User: The target is the bromodomain of zebrafish BAZ1B: RKKDVELQKCEEILQKIMKFRHSWPFREPVSAEEAEDYQDVITSPMDLTTMQGKFKSSEYHSASDFIEDMKLIFSNAEEYNQPSSNVLTCMSRTEEAFVELLQKS
The starting binder is a nanobody, numbered sequentially along its chain: EVQLLESGGGLVQPGGSLRLSCAASGRLENVILMAWFRQAPGKERELVSEIWFDGSTAYADSVKGRFTISRDNSKNTLYLQMNSLKPEDTAVYYCNAFEVYGGRLEDYWGQGTLVTVSS

Backbone model:
Amino acid sequence: RKKDVELQKCEEILQKIMKFRHSWPFREPVSAEEAEDYQDVITSPMDLTTMQGKFKSSEYHSASDFIEDMKLIFSNAEEYNQPSSNVLTCMSRTEEAFVELLQKS
Amino acid sequence: EVQLLESGGGLVQPGGSLRLSCAASGRLENVILMAWFRQAPGKERELVSEIWFDGSTAYADSVKGRFTISRDNSKNTLYLQMNSLKPEDTAVYYCNAFEVYGGRLEDYWGQGTLVTVSS
């Protein structure tokens, strides 16, 4: 099955975000060992590696679906973490990079 | 808070046409992408069409050649012209928009408008 040109652009953006210096808090699923109460607070977890898997499994059918997952990573971080935390600083910088990539595509 | 409101749905016979509109209740400043999705009873929501900030478009294979997405930038209104309608097009149609507002990526969805294609 051939990829949509727009979905191919989204996958390229994801690869760049994975390598972005400040994306490290979002690269892997949050484990119970890292945050014991995470599943009590966050009902729909998402991370960059899971998104890569969704591309490999052809689970994204639109750019909207992809952008929604990326936004979910940011909203989960905002919901779980304290306002002054390093994770939210990383979130803000990662979101800024993501928006720039979307606007250059 | 921006709200999206769809209109133009209704009952139409096979082979007929409808034009859907989606109006934003407030100003959309820096739109990245607007889209139409649809959901038939018992099915997952699926993309119908999308239009990017640069005017480029994409369509689901099932609607290519029959549906046309367009946007009036001056009014922040999204349209879907649906021609040669088939019973399989019966669904609730949803408007979706992504914009950058206050440095943040914002996601909006309308409540939907029902399109029924039946004799």
Where does it sit?

Expert: It covers a mostly helical face, where hydrophobic target residues A63, I67, F98, V99 and L102 lie among charged ones such as K3, E6, E68, K71, E78 and E95. All structures and outcomes here are computed predictions, not measurements. Each candidate carries substitutions in the binder and is compared with the parent sequence, the best design so far.

User: Predicted gain, loss or no change from F53→G with D54→S?

Expert: No real change, so the parent stays. In CDR2, removing the F53 ring ends its packing on target Q103, while S54 grazes target S105. Binder W52 gains contact with S105, and binder S56 hydrogen-bonds to target E6, perhaps compensating.

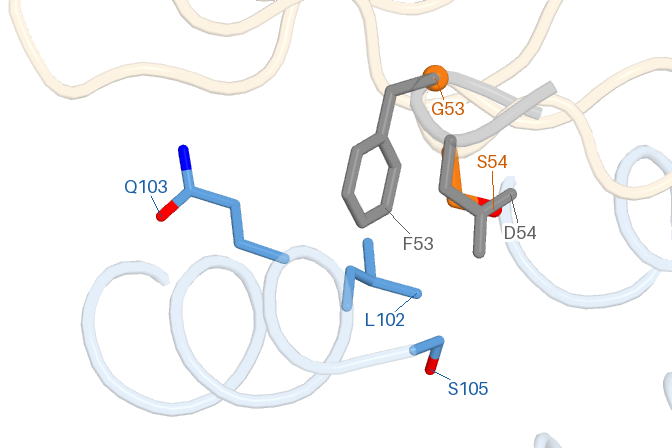
F53→G and D54→S near target L102, Q103 and S105, with old side chains gray, new ones orange and target residues blue. In every panel, a dashed line is a polar contact in that particular model; the text counts only contacts that most of the models share.

User: Does A58→N with F98→W sacrifice predicted binding strength?

Expert: No, predicted strength improves, and this becomes the parent. In CDR2, N58 reaches target K3, where alanine had no steady contact. In CDR3, the larger W98 keeps target I67 and E68 and trades S64 for K71, whose long side chain suits an aromatic face. Binder E50 also engages target S62 and A63, and binder D107 no longer crowds the like-charged target E68. Either substitution could be responsible.

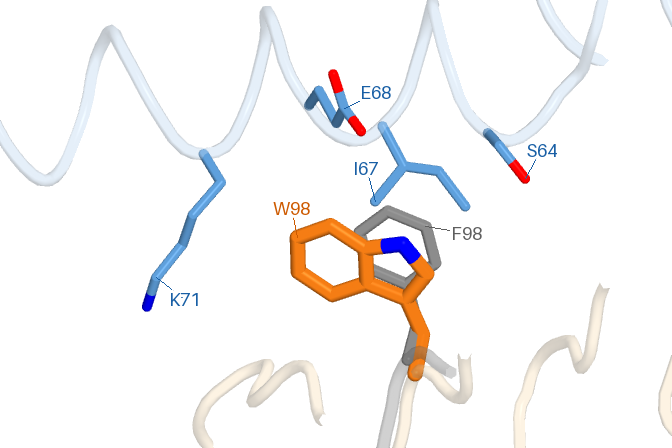
F98→W beside target S64, I67, E68 and K71.

User: Classify the predicted effect of N58→S with L105→N on affinity: enhancing, neutral or detrimental?

Expert: Strongly detrimental, with no reliable placement on the target. In the parent, N58 touches target K3, and CDR3's L105 rests on target F98, V99 and L102 while making backbone hydrogen bonds with K71 and E95. Polar asparagine plausibly suits that greasy patch poorly, though its effect isn't isolated.

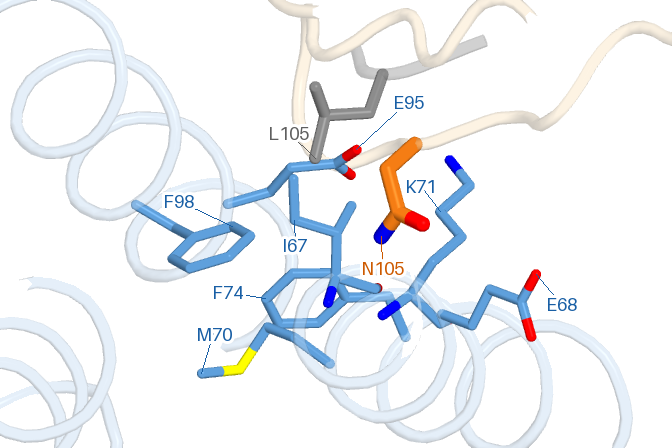
L105→N overlaid on the parent's pose, near target I67, K71, E95 and F98.

User: Could you assess whether W52→N with L105→M makes a better or worse predicted binder?

Expert: A much worse one, with no dependable binding mode. CDR2's W52 hydrogen-bonds to target E6 and spans A63 and L102, a reach asparagine lacks. Methionine keeps position 105 hydrophobic but loses leucine's branched shape. Either change might do the damage.

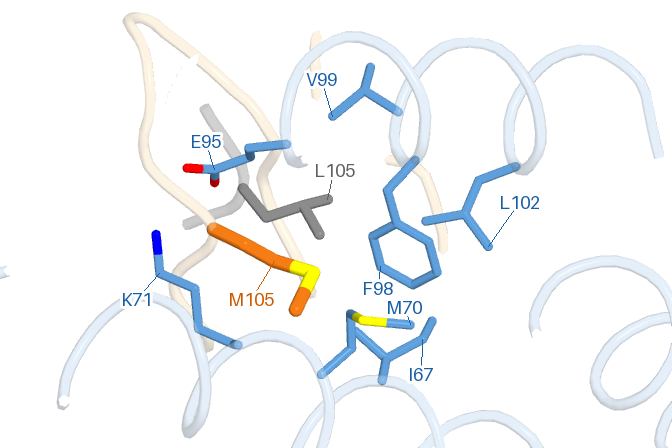
L105→M overlaid on the parent's pose, near target F98, V99 and L102.

User: Following F53→G alone, how does predicted binding compare with the parent's?

Expert: It is comparable, and the parent stays. Packing on target Q103 disappears, and hydrogen bonding to target S64 passes from binder E50 to N96 and W98. The F53 ring appears dispensable.

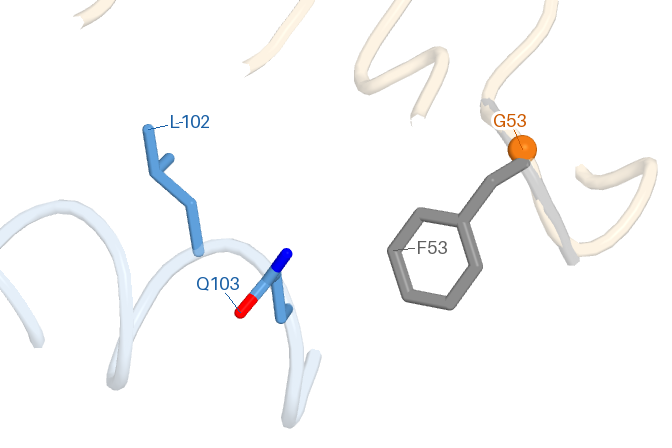
F53→G near target L102 and Q103.

User: Is the T57→Y, V100→M candidate predicted to be the better binder?

Expert: No, it is predicted worse. CDR2's T57 brushes target K2, whereas tyrosine finds no steady partner. In CDR3, M100 packs on target V99 just as valine does. Binder I32 loses target Q103, and E50 again cedes its bonds with target S64 to N96 and W98. The added bulk seems to buy nothing.

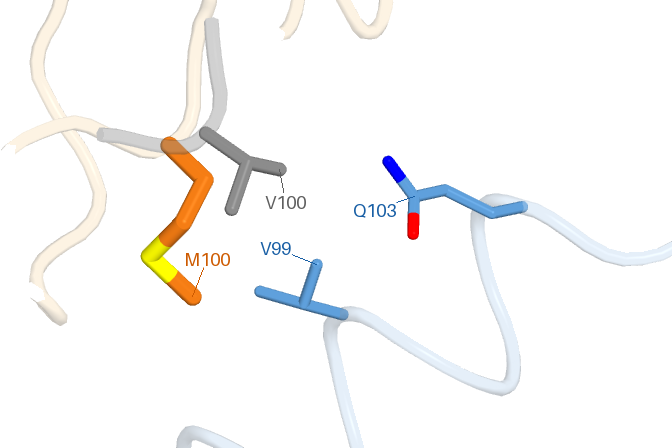
V100→M beside target V99 and Q103.

User: Predicted gain, loss or no change from E99→A?

Expert: Gain, making this the parent. Neither side chain at this CDR3 position steadily touches the target, so the contacts don't explain it. Removing a negative charge near an acidic surface, or altering the loop's preferred shape, might help.

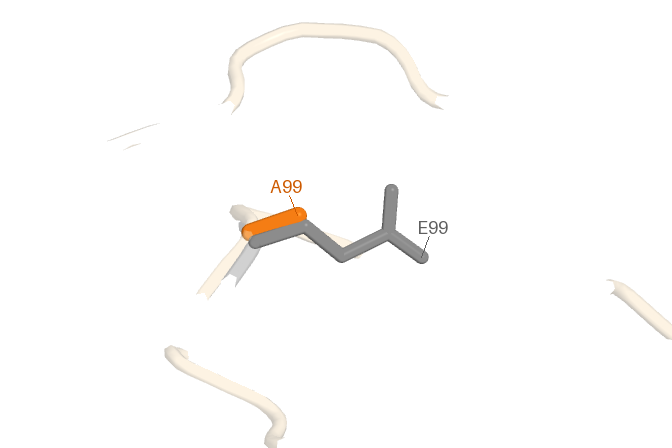
E99→A, with no target residue close enough to draw.

User: Does F53→M with L105→K sacrifice predicted binding strength?

Expert: Yes, heavily, and no convincing complex emerges. The parent's F53 touches target Q103 and S105, and its L105 lies against target F98. Since position 53 tolerates even glycine, the likelier cause is lysine bringing a charge into hydrophobic surroundings near target K71.

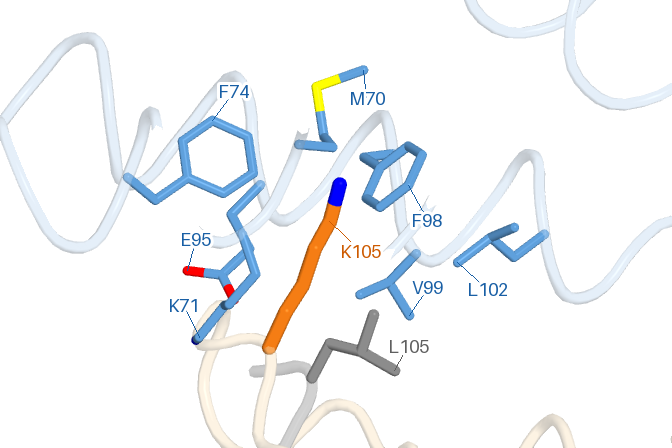
L105→K overlaid on the parent's pose, near target K71, F74, F98 and L102.

User: Is E29→S predicted to be enhancing, neutral or detrimental for affinity?

Expert: Neutral, so the parent stays. This CDR1 position has no lasting target contact either way. Evidently, removing a negative charge doesn't help everywhere.

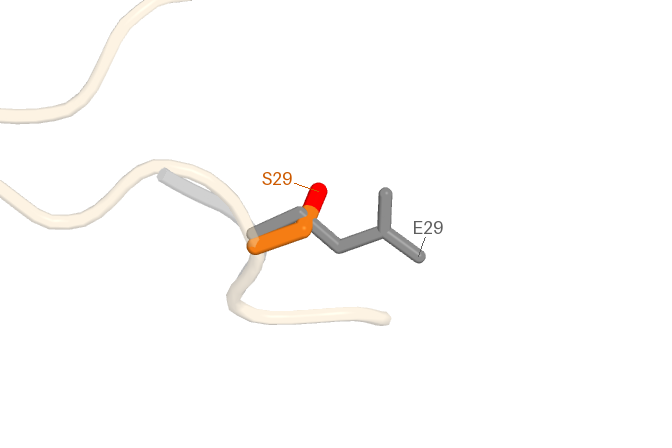
E29→S, with no target residue within drawing range.

User: Does E50→F with E106→Y make a better or worse predicted binder?

Expert: A much worse one, in a different pose. CDR2's E50 packs on target S62 and A63 and hydrogen-bonds to the A63 and S64 backbone and the S64 side chain. Phenylalanine cannot make those bonds and ends up on target E95, E96 and V99. In CDR3, Y106 loses glutamate's faint contact with target K71. Losing the polar anchor may explain the shift.

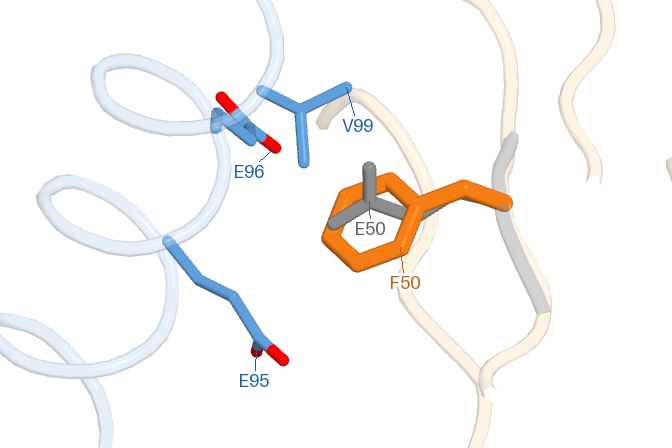
E50→F near target E95, E96 and V99, with the old binder overlaid on the new pose.

User: Following L33→M, how does predicted binding compare with the parent's?

Expert: It is far worse. Both side chains at this CDR1 position pack on target A63 and S64, and although binder R104 loses its packing on target E95, the contacts hardly explain so large a drop. Branched leucine may fit more snugly than flexible methionine.

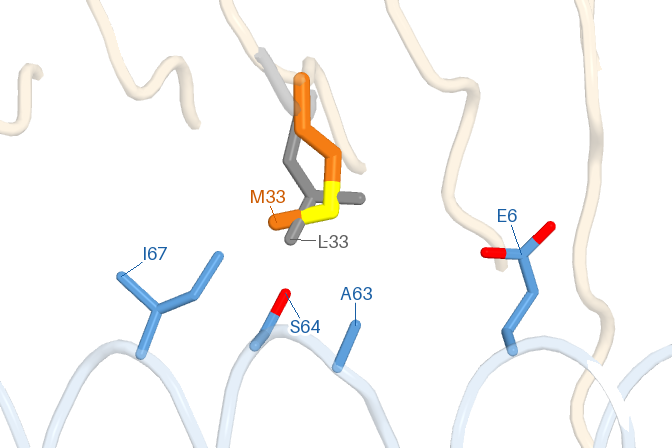
L33→M among target E6, A63, S64 and I67.

User: Is the R104→G, L105→G candidate predicted to be the better binder?

Expert: No, it is predicted far worse, and its placement is uncertain. CDR3's R104 forms salt bridges with target E78 and E95, while L105 covers target F98. Two glycines remove both the charge pairing and the packing, and probably loosen the loop.

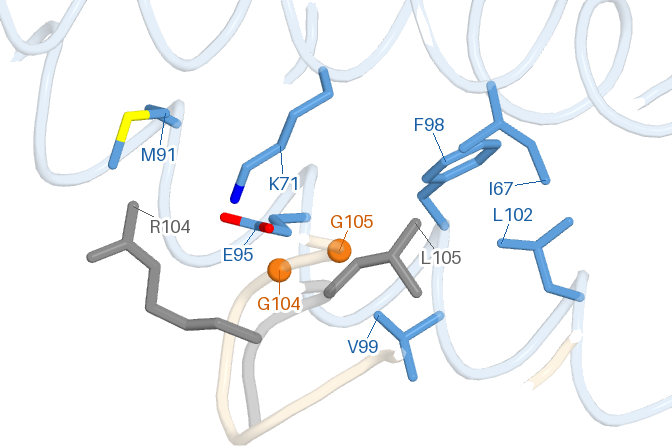
R104→G and L105→G overlaid on the parent's pose, near target K71, M91, E95 and F98.

User: Predicted gain, loss or no change from R104→W?

Expert: A large loss. Tryptophan packs on target S92 and E95 but forfeits both salt bridges. Arginine's charge seems to matter more than bulk here, even with the positive target K71 nearby.

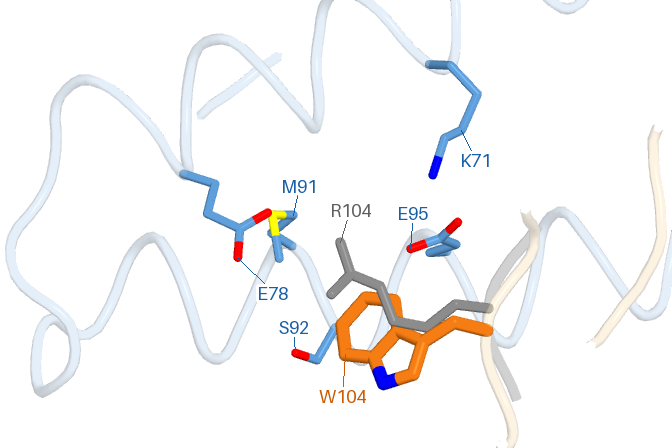
R104→W among target K71, E78, M91, S92 and E95.

User: Does L33→M with R104→Y sacrifice predicted binding strength?

Expert: Yes, severely, leaving no trustworthy pose. L33→M, over target A63 and S64, is already costly alone. Tyrosine cannot form arginine's salt bridges with target E78 and E95, but its own share of the loss is unknown.

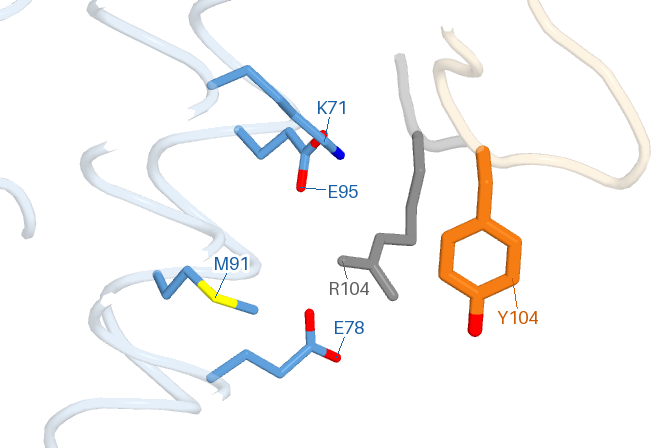
R104→Y overlaid on the parent's pose, near target K71, E78, M91 and E95.

User: Classify the predicted effect of W52→F with N58→W on affinity.

Expert: Strongly detrimental. F52 keeps target A63 but loses E6 and L102. W58 retains asparagine's packing on target K3 and its hydrogen bond to the target H61 backbone. That points toward the smaller ring at 52, though crowding at 58 remains possible.

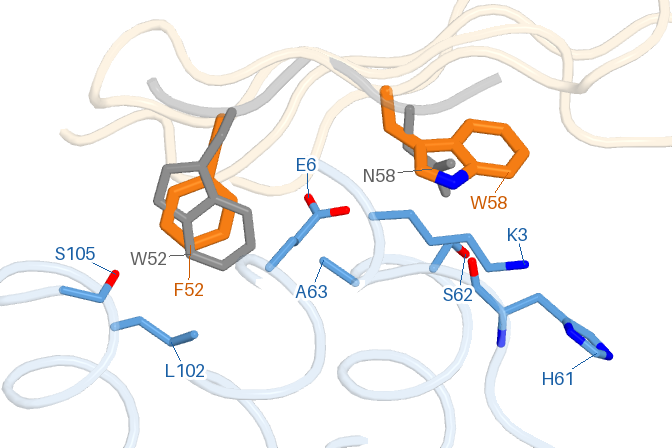
W52→F and N58→W near target K3, E6, H61, A63 and L102.

User: Does S56→G with V100→A make a better or worse predicted binder?

Expert: A better one, and it becomes the parent. CDR2's G56 grazes target E6, where serine had no steady contact, and A100 only brushes target V99 and Q103, where valine packed on V99. Binder L33 gains target I67, W52 gains C10 and L105 regains V99, although R104 loses its E95 salt bridge. The smaller residues may together let these hydrophobic side chains settle closer.

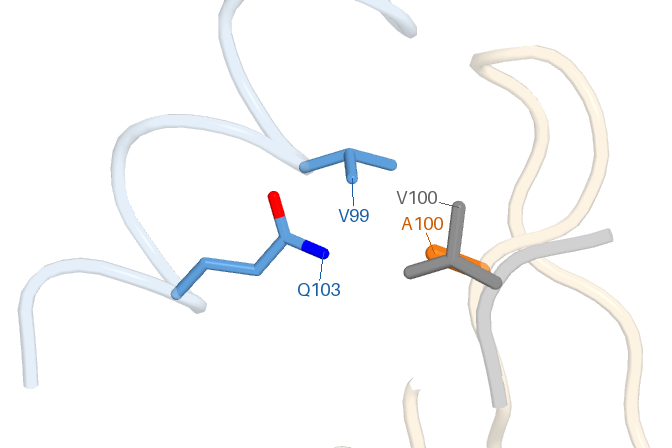
V100→A beside target V99 and Q103.

User: Following E50→D with G56→D, how does predicted binding compare with the parent's?

Expert: It is comparable, so the parent stays. The shorter D50 loses the hydrogen bonds to target A63 and S64 and sits near the like-charged E6, while D56 skims target K2 and K9. Binder F37 and L47 pick up target S62, and N58 bonds to E6, possibly compensating. The E50 bonds are apparently replaceable.

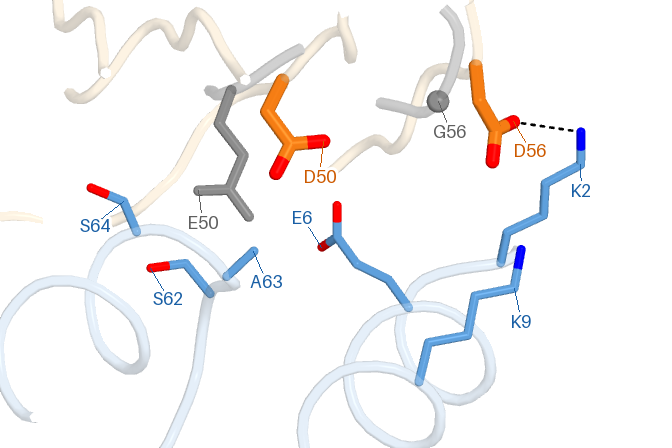
E50→D and G56→D near target K2, E6, K9, A63 and S64.

User: Is the L33→Y, R104→Q candidate predicted to be the better binder?

Expert: No, it is predicted far worse, with no credible docking. Tyrosine may be too large for L33's place against target A63, S64 and I67, and neutral glutamine cannot preserve the salt bridge to target E78.

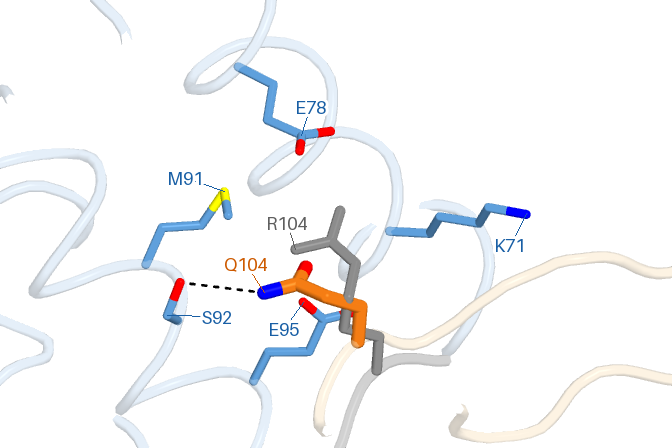
R104→Q overlaid on the parent's pose, near target K71, E78, M91, S92 and E95.

User: Which design comes out best, and what does this target want?

Expert: The best carries S56→G, A58→N, F98→W, E99→A and V100→A, and is predicted to bind far better than the start, with a confidently modelled interface: EVQLLESGGGLVQPGGSLRLSCAASGRLENVILMAWFRQAPGKERELVSEIWFDGGTNYADSVKGRFTISRDNSKNTLYLQMNSLKPEDTAVYYCNAWAAYGGRLEDYWGQGTLVTVSS

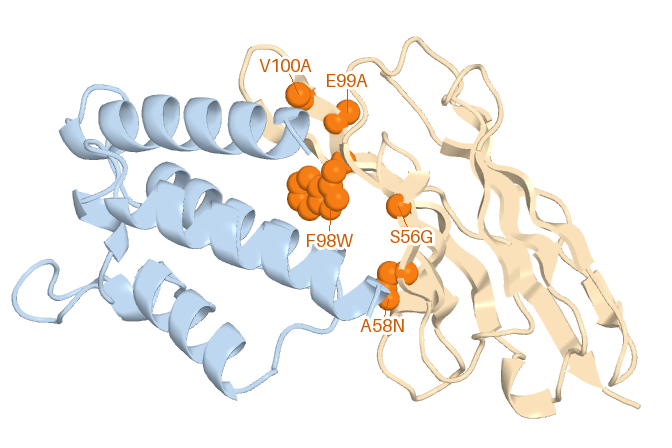
The final complex, with the target pale blue, the binder pale orange and side chains that differ from the start as orange spheres.

The predictions favor a closely fitted hydrophobic core on the binder: leucine at 33 against target A63, S64 and I67, tryptophan at 52 across E6, C10, A63 and L102, tryptophan at 98 on I67, E68 and K71, and leucine at 105 on F98, V99 and L102. The evidence is most direct for L33, since the others change only in pairs.

Around that core, they favor arginine at binder position 104 for target E78, an acidic residue at 50 and asparagine at 58 near target K3. Small residues do well at 56, 99 and 100, while 29 and 53 tolerate trimming. They disfavor aromatic replacements at 50 and 104, losing the charge at 104, shrinking W52 and replacing either core leucine, even with methionine.